User: An exposed-looking phenylalanine sits in a loop at this site on a Rhodobacterales protein phosphatase. How does a 64-residue minibinder meet it?

Target: MPEFNIHALPLLAGQLALSPLPGRTRHYAADLPRLLAWRPDLVITLCEAHELERKGAGTLGEDLAAAGISWRHFPIRDFTAPAEDAGWRALSGEALAILQGGGKVLVHCFGGCGRSGMAALRLMIEAGEPAEAALPRLRAVRPCAVETASQMTWAEAT

Starting binder: GLTQAEEDAIYRKMEEARDDYYLQRAEEGGSDDENMAELLEFFKENFTPAEYELFQELWEELNQ

Co-folded model of the target and the binder:
Amino acid sequence: MPEFNIHALPLLAGQLALSPLPGRTRHYAADLPRLLAWRPDLVITLCEAHELERKGAGTLGEDLAAAGISWRHFPIRDFTAPAEDAGWRALSGEALAILQGGGKVLVHCFGGCGRSGMAALRLMIEAGEPAEAALPRLRAVRPCAVETASQMTWAEAT
Amino acid sequence: GLTQAEEDAIYRKMEEARDDYYLQRAEEGGSDDENMAELLEFFKENFTPAEYELFQELWEELNQ
């Protein structure tokens, strides 16, 4: 059975993690419990809706809410960066407040690499970590983090 | 640059190929780790020459 892994690092007083989409390998029912067992306070989904639906993960937000977990959907086209960050700033403020309080935030996309790495890196920099320190620390737990130059540029444009 | 139709088509192909890449690695007992060079080689192996030309143009735009 393919393994569903969560890649976590400390940030502020809490934990920030990256993962693939639960259901990426067509095992949503097996993957979701592993995500829930990590006990996030907030899950941010960066996949577009069709990516979730194609993998049987279309109920992810409802399933998280049923488990008492806050869910936010911030869809980004694969390999790209957001065109602007107006909606991101409110979301990142919520995530950073949770982390500052010792809570757990999980970000995911399809692979848990490009879009998730971009978002995680941006959160680390917004938390005050210099980019030259943040990127190696992130890649130590998720070597594939940040896939395109457009993603790197957006993450550093705080 | 790519037309909107060309861009949509190659994004769909990239999504399908990435899906296949992850599924193949899982079936082979591979880790959750991704190597970007391996992923790009998988695209090259699984796209037609015409698709690969569109992919290369898009990839250069994404990496400017």

Model: Binder Met14, Arg18, Leu39, Phe43 and Trp59 surround that residue, target Phe79, while binder carboxylates pair with basic side chains across the site. All structures here are computer models, and the binding effects are predicted from them, not measured.

User: Binder Asp33 pairs with target Arg142, and Gln64 grazes target Ala149. Do D33E and Q64Y leave binding better or worse?

Model: Worse, by prediction. The binder sits differently, and neither new residue keeps a steady contact. Their effects cannot be separated.

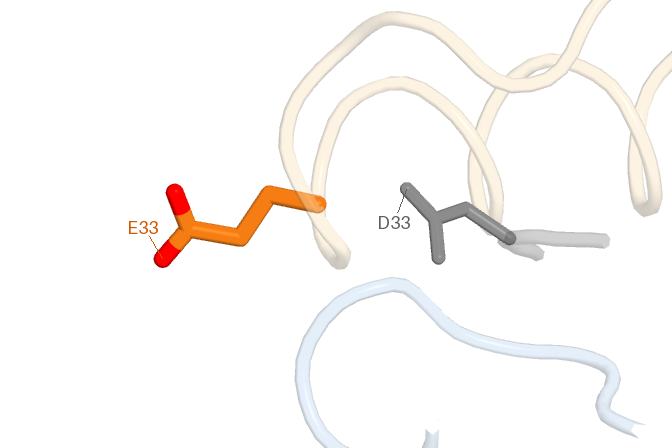
D33E, with the old binder overlaid on the new pose (old side chain gray, new orange; target residues, elsewhere blue, are too distant to draw). Throughout, dashed lines are the polar contacts of just the one model drawn; only those that persist from model to model count as bonds in the text.

User: Asp19 meets target Lys55 and Phe110; Asn63 touches target Thr148 and hydrogen-bonds to Ala149's backbone. Do D19E and N63V impair binding?

Model: Yes, predicted binding falls sharply. Glu19 adds a salt bridge to target Arg54, but Val63 loses the hydrogen bond, and packing on target Thr148 disappears. A loosened third helix may contribute.

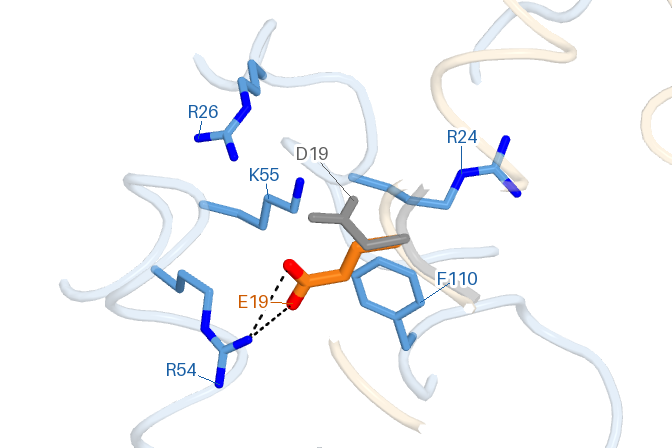
D19E beside target Arg54, Lys55 and Phe110.

User: Leu23 only brushes target Thr25 and Arg26. What's the verdict on L23D?

Model: Favorable: stronger predicted binding, so this candidate becomes the running best. Asp23 forms salt bridges with target Arg26 and Lys55, suggesting that a carboxylate suits this basic patch better than leucine.

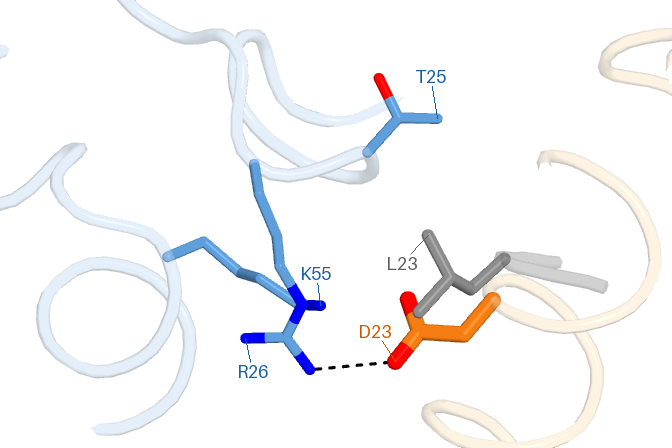
L23D beside target Thr25, Arg26 and Lys55.

User: Asp33 still pairs with target Arg142. What is the impact of D33Q?

Model: Computed binding is about the same, and Asp33 stays. Gln33 has no lasting contact, so that salt bridge seems dispensable.

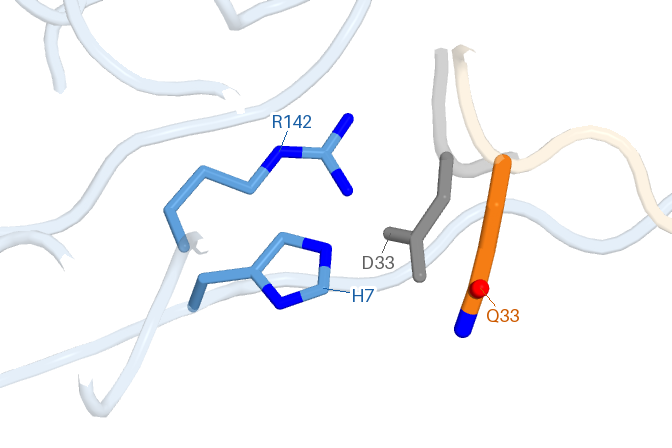
D33Q near target His7 and Arg142.

User: Glu16 has no steady partner, Leu39 rests on target Phe79, and Leu62 touches target Thr80 and Thr148 while making backbone hydrogen bonds to Ala149 and Ser150. Rank E16D, L39P and L62P together against the running best.

Model: The running best is predicted to bind far more strongly. The candidate cannot be placed reliably, plausibly because two prolines disrupt its helices.

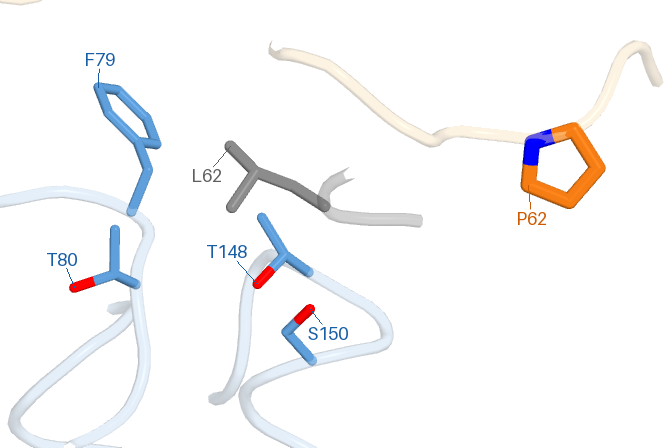
L62P overlaid on the earlier pose, with target Thr80, Thr148 and Ser150.

User: Tyr11 lies against target Arg77 and Thr80, and Tyr22 against target Arg24 and Phe110. Better or worse with Y11R and Y22M?

Model: Better in the prediction, and both carry forward. Arg11 touches target Arg77 despite their like charges, and Met22 meets target Arg24 and Gly111. Binder Asp19 and Asp23 now both pair with Arg24, which may explain the gain, though Asp23 gives up its earlier partners.

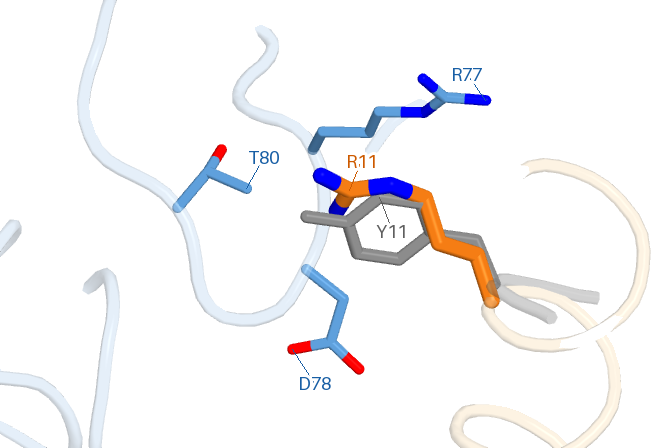
Y11R beside target Arg77, Asp78 and Thr80.

User: Glu7 grazes target Arg77, Arg11 leans on it, and Asp33 now skims target Arg142 to Cys144. Do E7K, R11K and D33H impair binding?

Model: Yes, modelled binding is badly impaired. Lys7 finds no steady partner, His33 stays marginal, and Lys11 remains near target Arg77 without packing. Added positive charge may be unwelcome there.

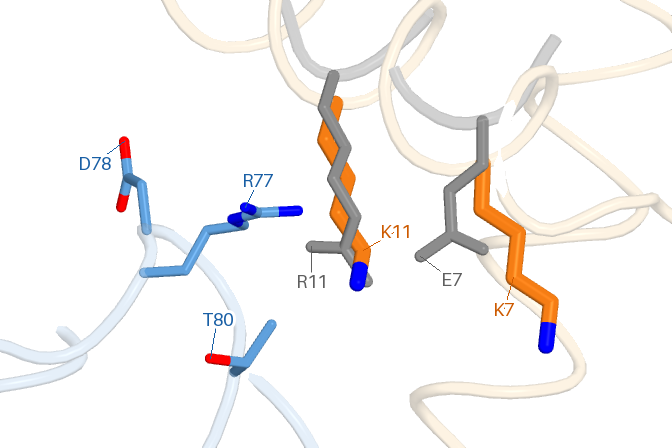
R11K and E7K near target Arg77, Asp78 and Thr80.

User: Glu15 bonds with target His50 and Arg54, Gly30 grazes target Glu3, and Glu34 contacts target Cys113, Cys144 and Glu147. What's the verdict on E15Y, G30F and E34V?

Model: Unfavorable: much weaker predicted binding. Tyr15 rests against target His50, Glu51 and Phe110, Phe30 has no steady contact, and Val34 keeps only the cysteines. Losing Glu15's polar bonds is one possible cause.

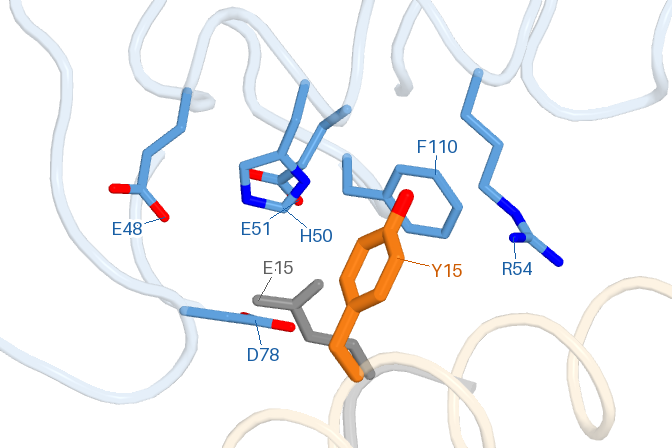
E15Y among target His50, Glu51, Arg54 and Phe110.

User: Leu39 sits against target Phe79. How does L39Q affect binding strength?

Model: Predicted strength decreases. Gln39 hardly reaches the ring, which probably prefers a nonpolar neighbor to an amide.

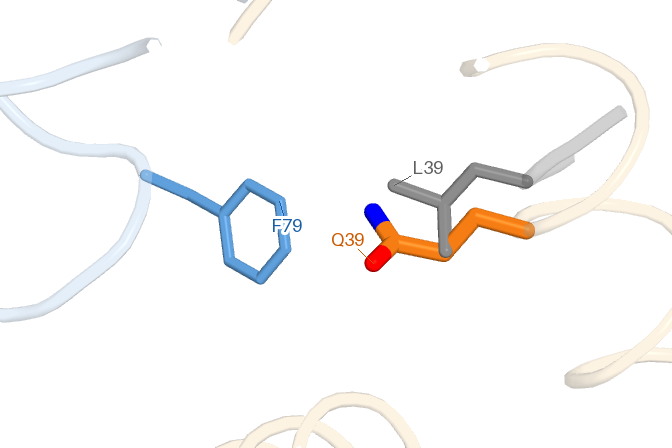
L39Q beside target Phe79.

User: Arg11 contacts target Arg77, and Met36 contacts target Glu147. Which binds more strongly, R11Y with M36R or the running best?

Model: The running best, by a wide predicted margin. The candidate has no dependable pose to explain why. Since earlier designs accommodate Tyr11, Arg36 is the likelier problem.

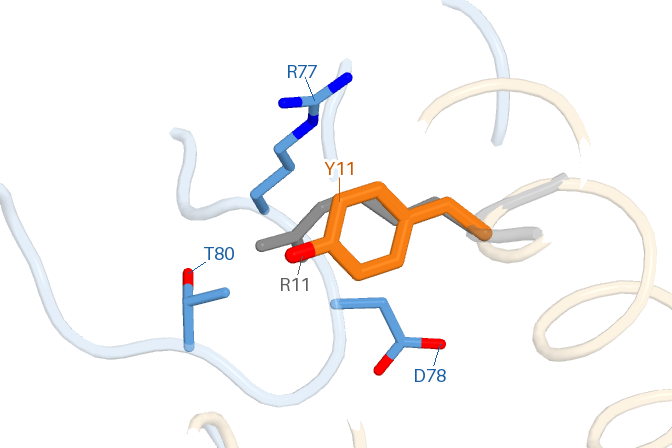
R11Y overlaid on the earlier pose, with target Arg77, Asp78 and Thr80.

User: Asp8 pairs with target Arg77, Arg11 lies against that arginine, and Glu34 touches target Glu147 and the two cysteines. Do D8Q, R11Q and E34M leave binding better or worse?

Model: Better, as computed, and all three join the running best. Gln8 loses the salt bridge, Gln11 keeps its packing and hydrogen-bonds to target Asp78's backbone, and Met34 covers target Cys113 and Cys144. Removing two like-charge pairings plausibly helps, though no single substitution can take the credit.

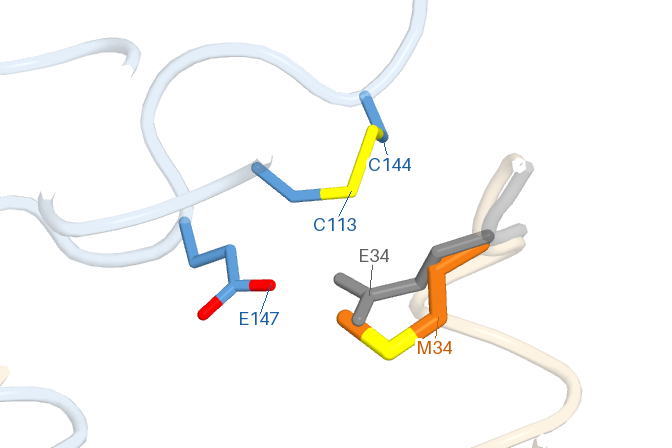
E34M beside target Cys113, Cys144 and Glu147.

User: Arg12 touches target His50; Asp19 pairs with target Arg24 and Lys55 and touches Phe110. Do R12M and D19P impair binding?

Model: Yes, severely, in the prediction. Met12 loses contact, and Pro19 meets target Arg54 and Phe110 without salt bridges. Proline may also distort the first helix.

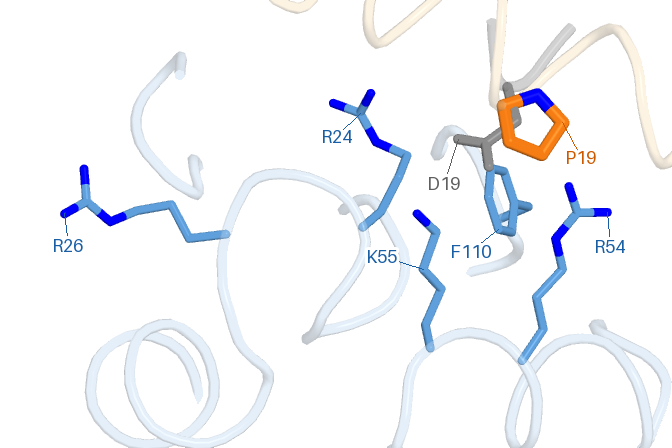
D19P among target Arg24, Arg54, Lys55 and Phe110.

User: Asn63 contacts target Thr148 and Ala149, hydrogen-bonding to the latter's backbone. What's the verdict on N63S?

Model: Unfavorable: weaker expected binding. Ser63 only grazes Ala149, and binder Leu62 loses its packing on target Thr148 and one hydrogen bond to Ser150. Serine seems too short to secure this helix end.

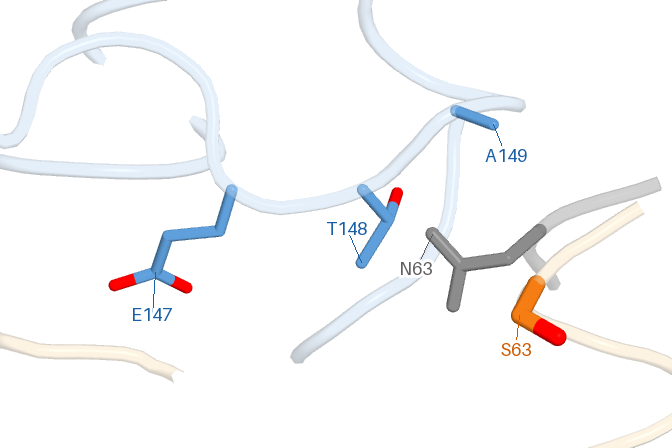
N63S near target Glu147, Thr148 and Ala149.

User: Glu15 hydrogen-bonds to target His50, close to acidic Glu48 and Glu51. What is the impact of E15K?

Model: Predicted binding strength drops greatly, although Lys15 forms salt bridges with target Glu51 and Asp78. It loses the His50 bond and approaches target Arg115, while binder Arg12 and Met22 lose their packing. Those costs apparently outweigh the new pairs.

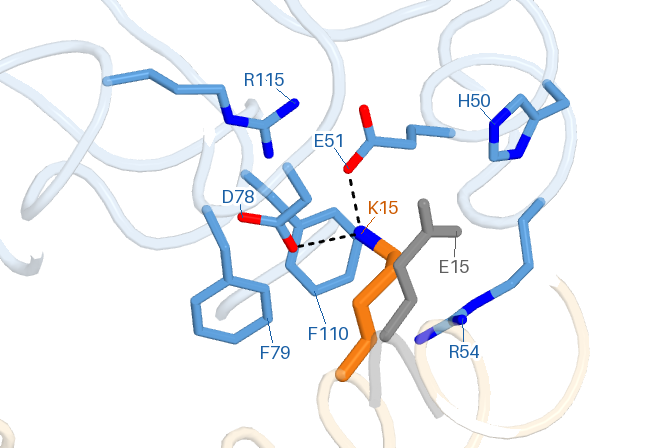
E15K among target His50, Glu51, Asp78 and Arg115.

User: Gln11 meets target Arg77 and Asp78, Asp19 bridges target Arg24 and Lys55, and Met22 touches target Arg24 and Gly111. Rank Q11R, D19E and M22Y together against the running best.

Model: The running best is far stronger in the prediction. Arg11 restores the like-charge pairing and loses the backbone bond, Glu19 trades target Arg24 for Arg54, and Tyr22 adds target Phe110. Binder Asp23 also releases Arg24, so disrupting that charge network may matter.

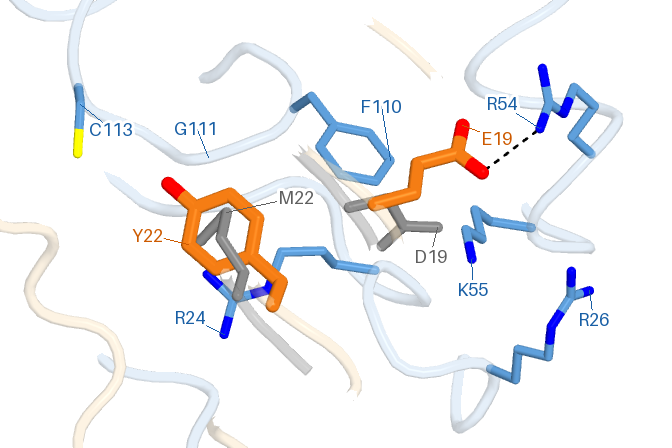
D19E and M22Y near target Arg24, Arg54, Phe110 and Gly111.

User: Gln11 and Asp19 start with those same partners, and Glu16 brushes target Arg54. Do Q11R, E16I and D19E impair binding?

Model: Yes, the computed loss is large. Arg11 again crowds target Arg77, Ile16 has no steady contact, and Glu19's only salt bridge is to target Arg54. Suspicion falls on the two substitutions shared with the previous candidate.

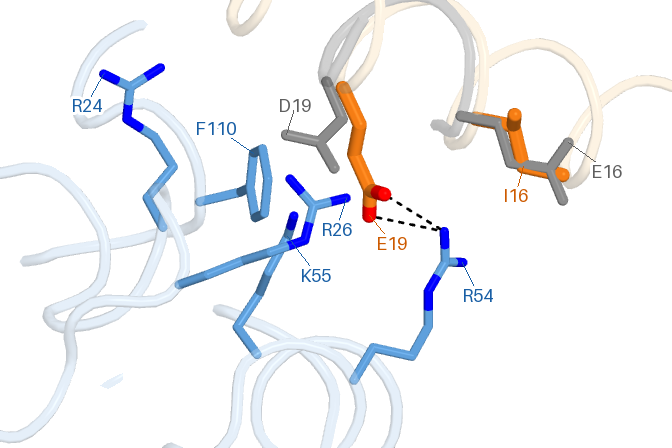
D19E and E16I near target Arg24, Arg54 and Lys55.

User: With Asp19 bridging target Arg24 and Lys55, and Asn63 bonded to target Ala149, what's the verdict on D19Q and N63V?

Model: Unfavorable: far weaker predicted binding, with no trustworthy placement. Losing both a charge and a hydrogen-bonding side chain could loosen two separate anchors.

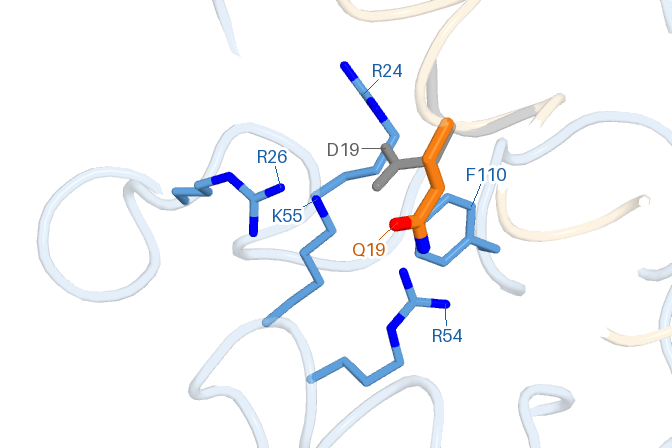
D19Q overlaid on the earlier pose, with target Arg24, Lys55 and Phe110.

User: Arg18 pairs with target Asp78 and Glu147 and touches Phe79 and Phe110. Asp19 holds target Arg24 and Lys55, and Asp32 bonds with target His7 and Arg142. How do R18S, D19E and D32N affect binding?

Model: Expected strength decreases steeply, and the pose is too uncertain to read. Removing the charges of Arg18 and Asp32 probably sacrifices several salt bridges.

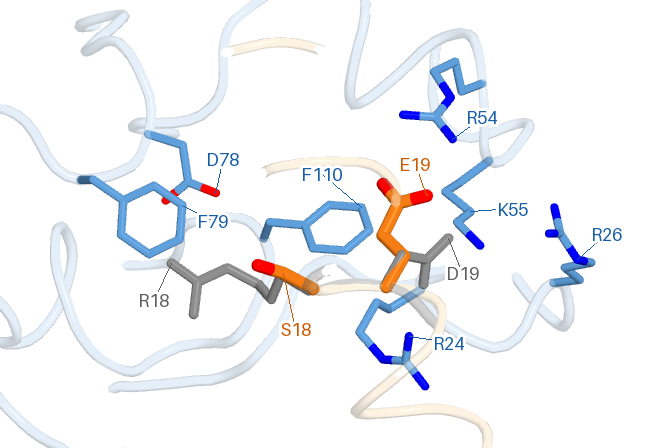
D19E and R18S overlaid on the earlier pose, with target Arg24, Asp78, Phe79 and Phe110.

User: Which design is best overall?

Model: The one carrying D8Q, Y11Q, Y22M, L23D and E34M. It is predicted to bind far better than the start, with a confidently modelled interface.

Its sequence: GLTQAEEQAIQRKMEEARDDYMDQRAEEGGSDDMNMAELLEFFKENFTPAEYELFQELWEELNQ

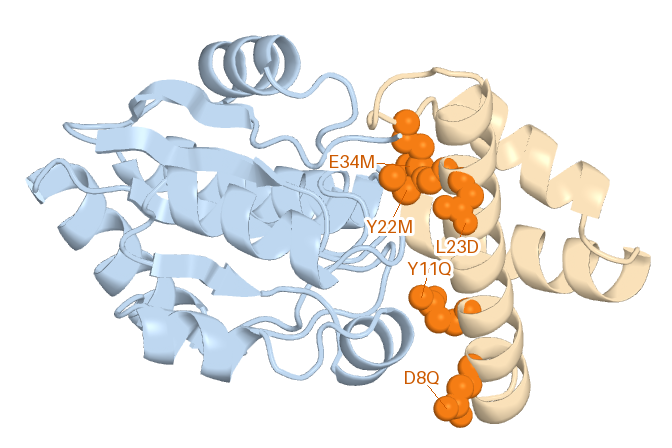
The final complex, with the target pale blue, the binder pale orange and the changed side chains as orange spheres.

User: What does this target want from a binder?

Model: The predictions favor nonpolar packing around target Phe79, supplied by binder Met14, Leu39 and Trp59, and short carboxylates at binder positions 19 and 23 facing target Arg24 and Lys55. Single substitutions support binder Asp23, Leu39, and the hydrogen-bonding Glu15 and Asn63. Every candidate replacing Asp19 fares much worse, though always with other changes.

Combined substitutions give less direct support for neutral Gln11, flexible methionines at 22, 34 and 36, charged Arg18 and Asp32, and Leu62 packed against the target. The predictions argue against prolines in the helices, added positive charge near target Arg77, and lysine at binder position 15, however inviting its acidic neighbors look.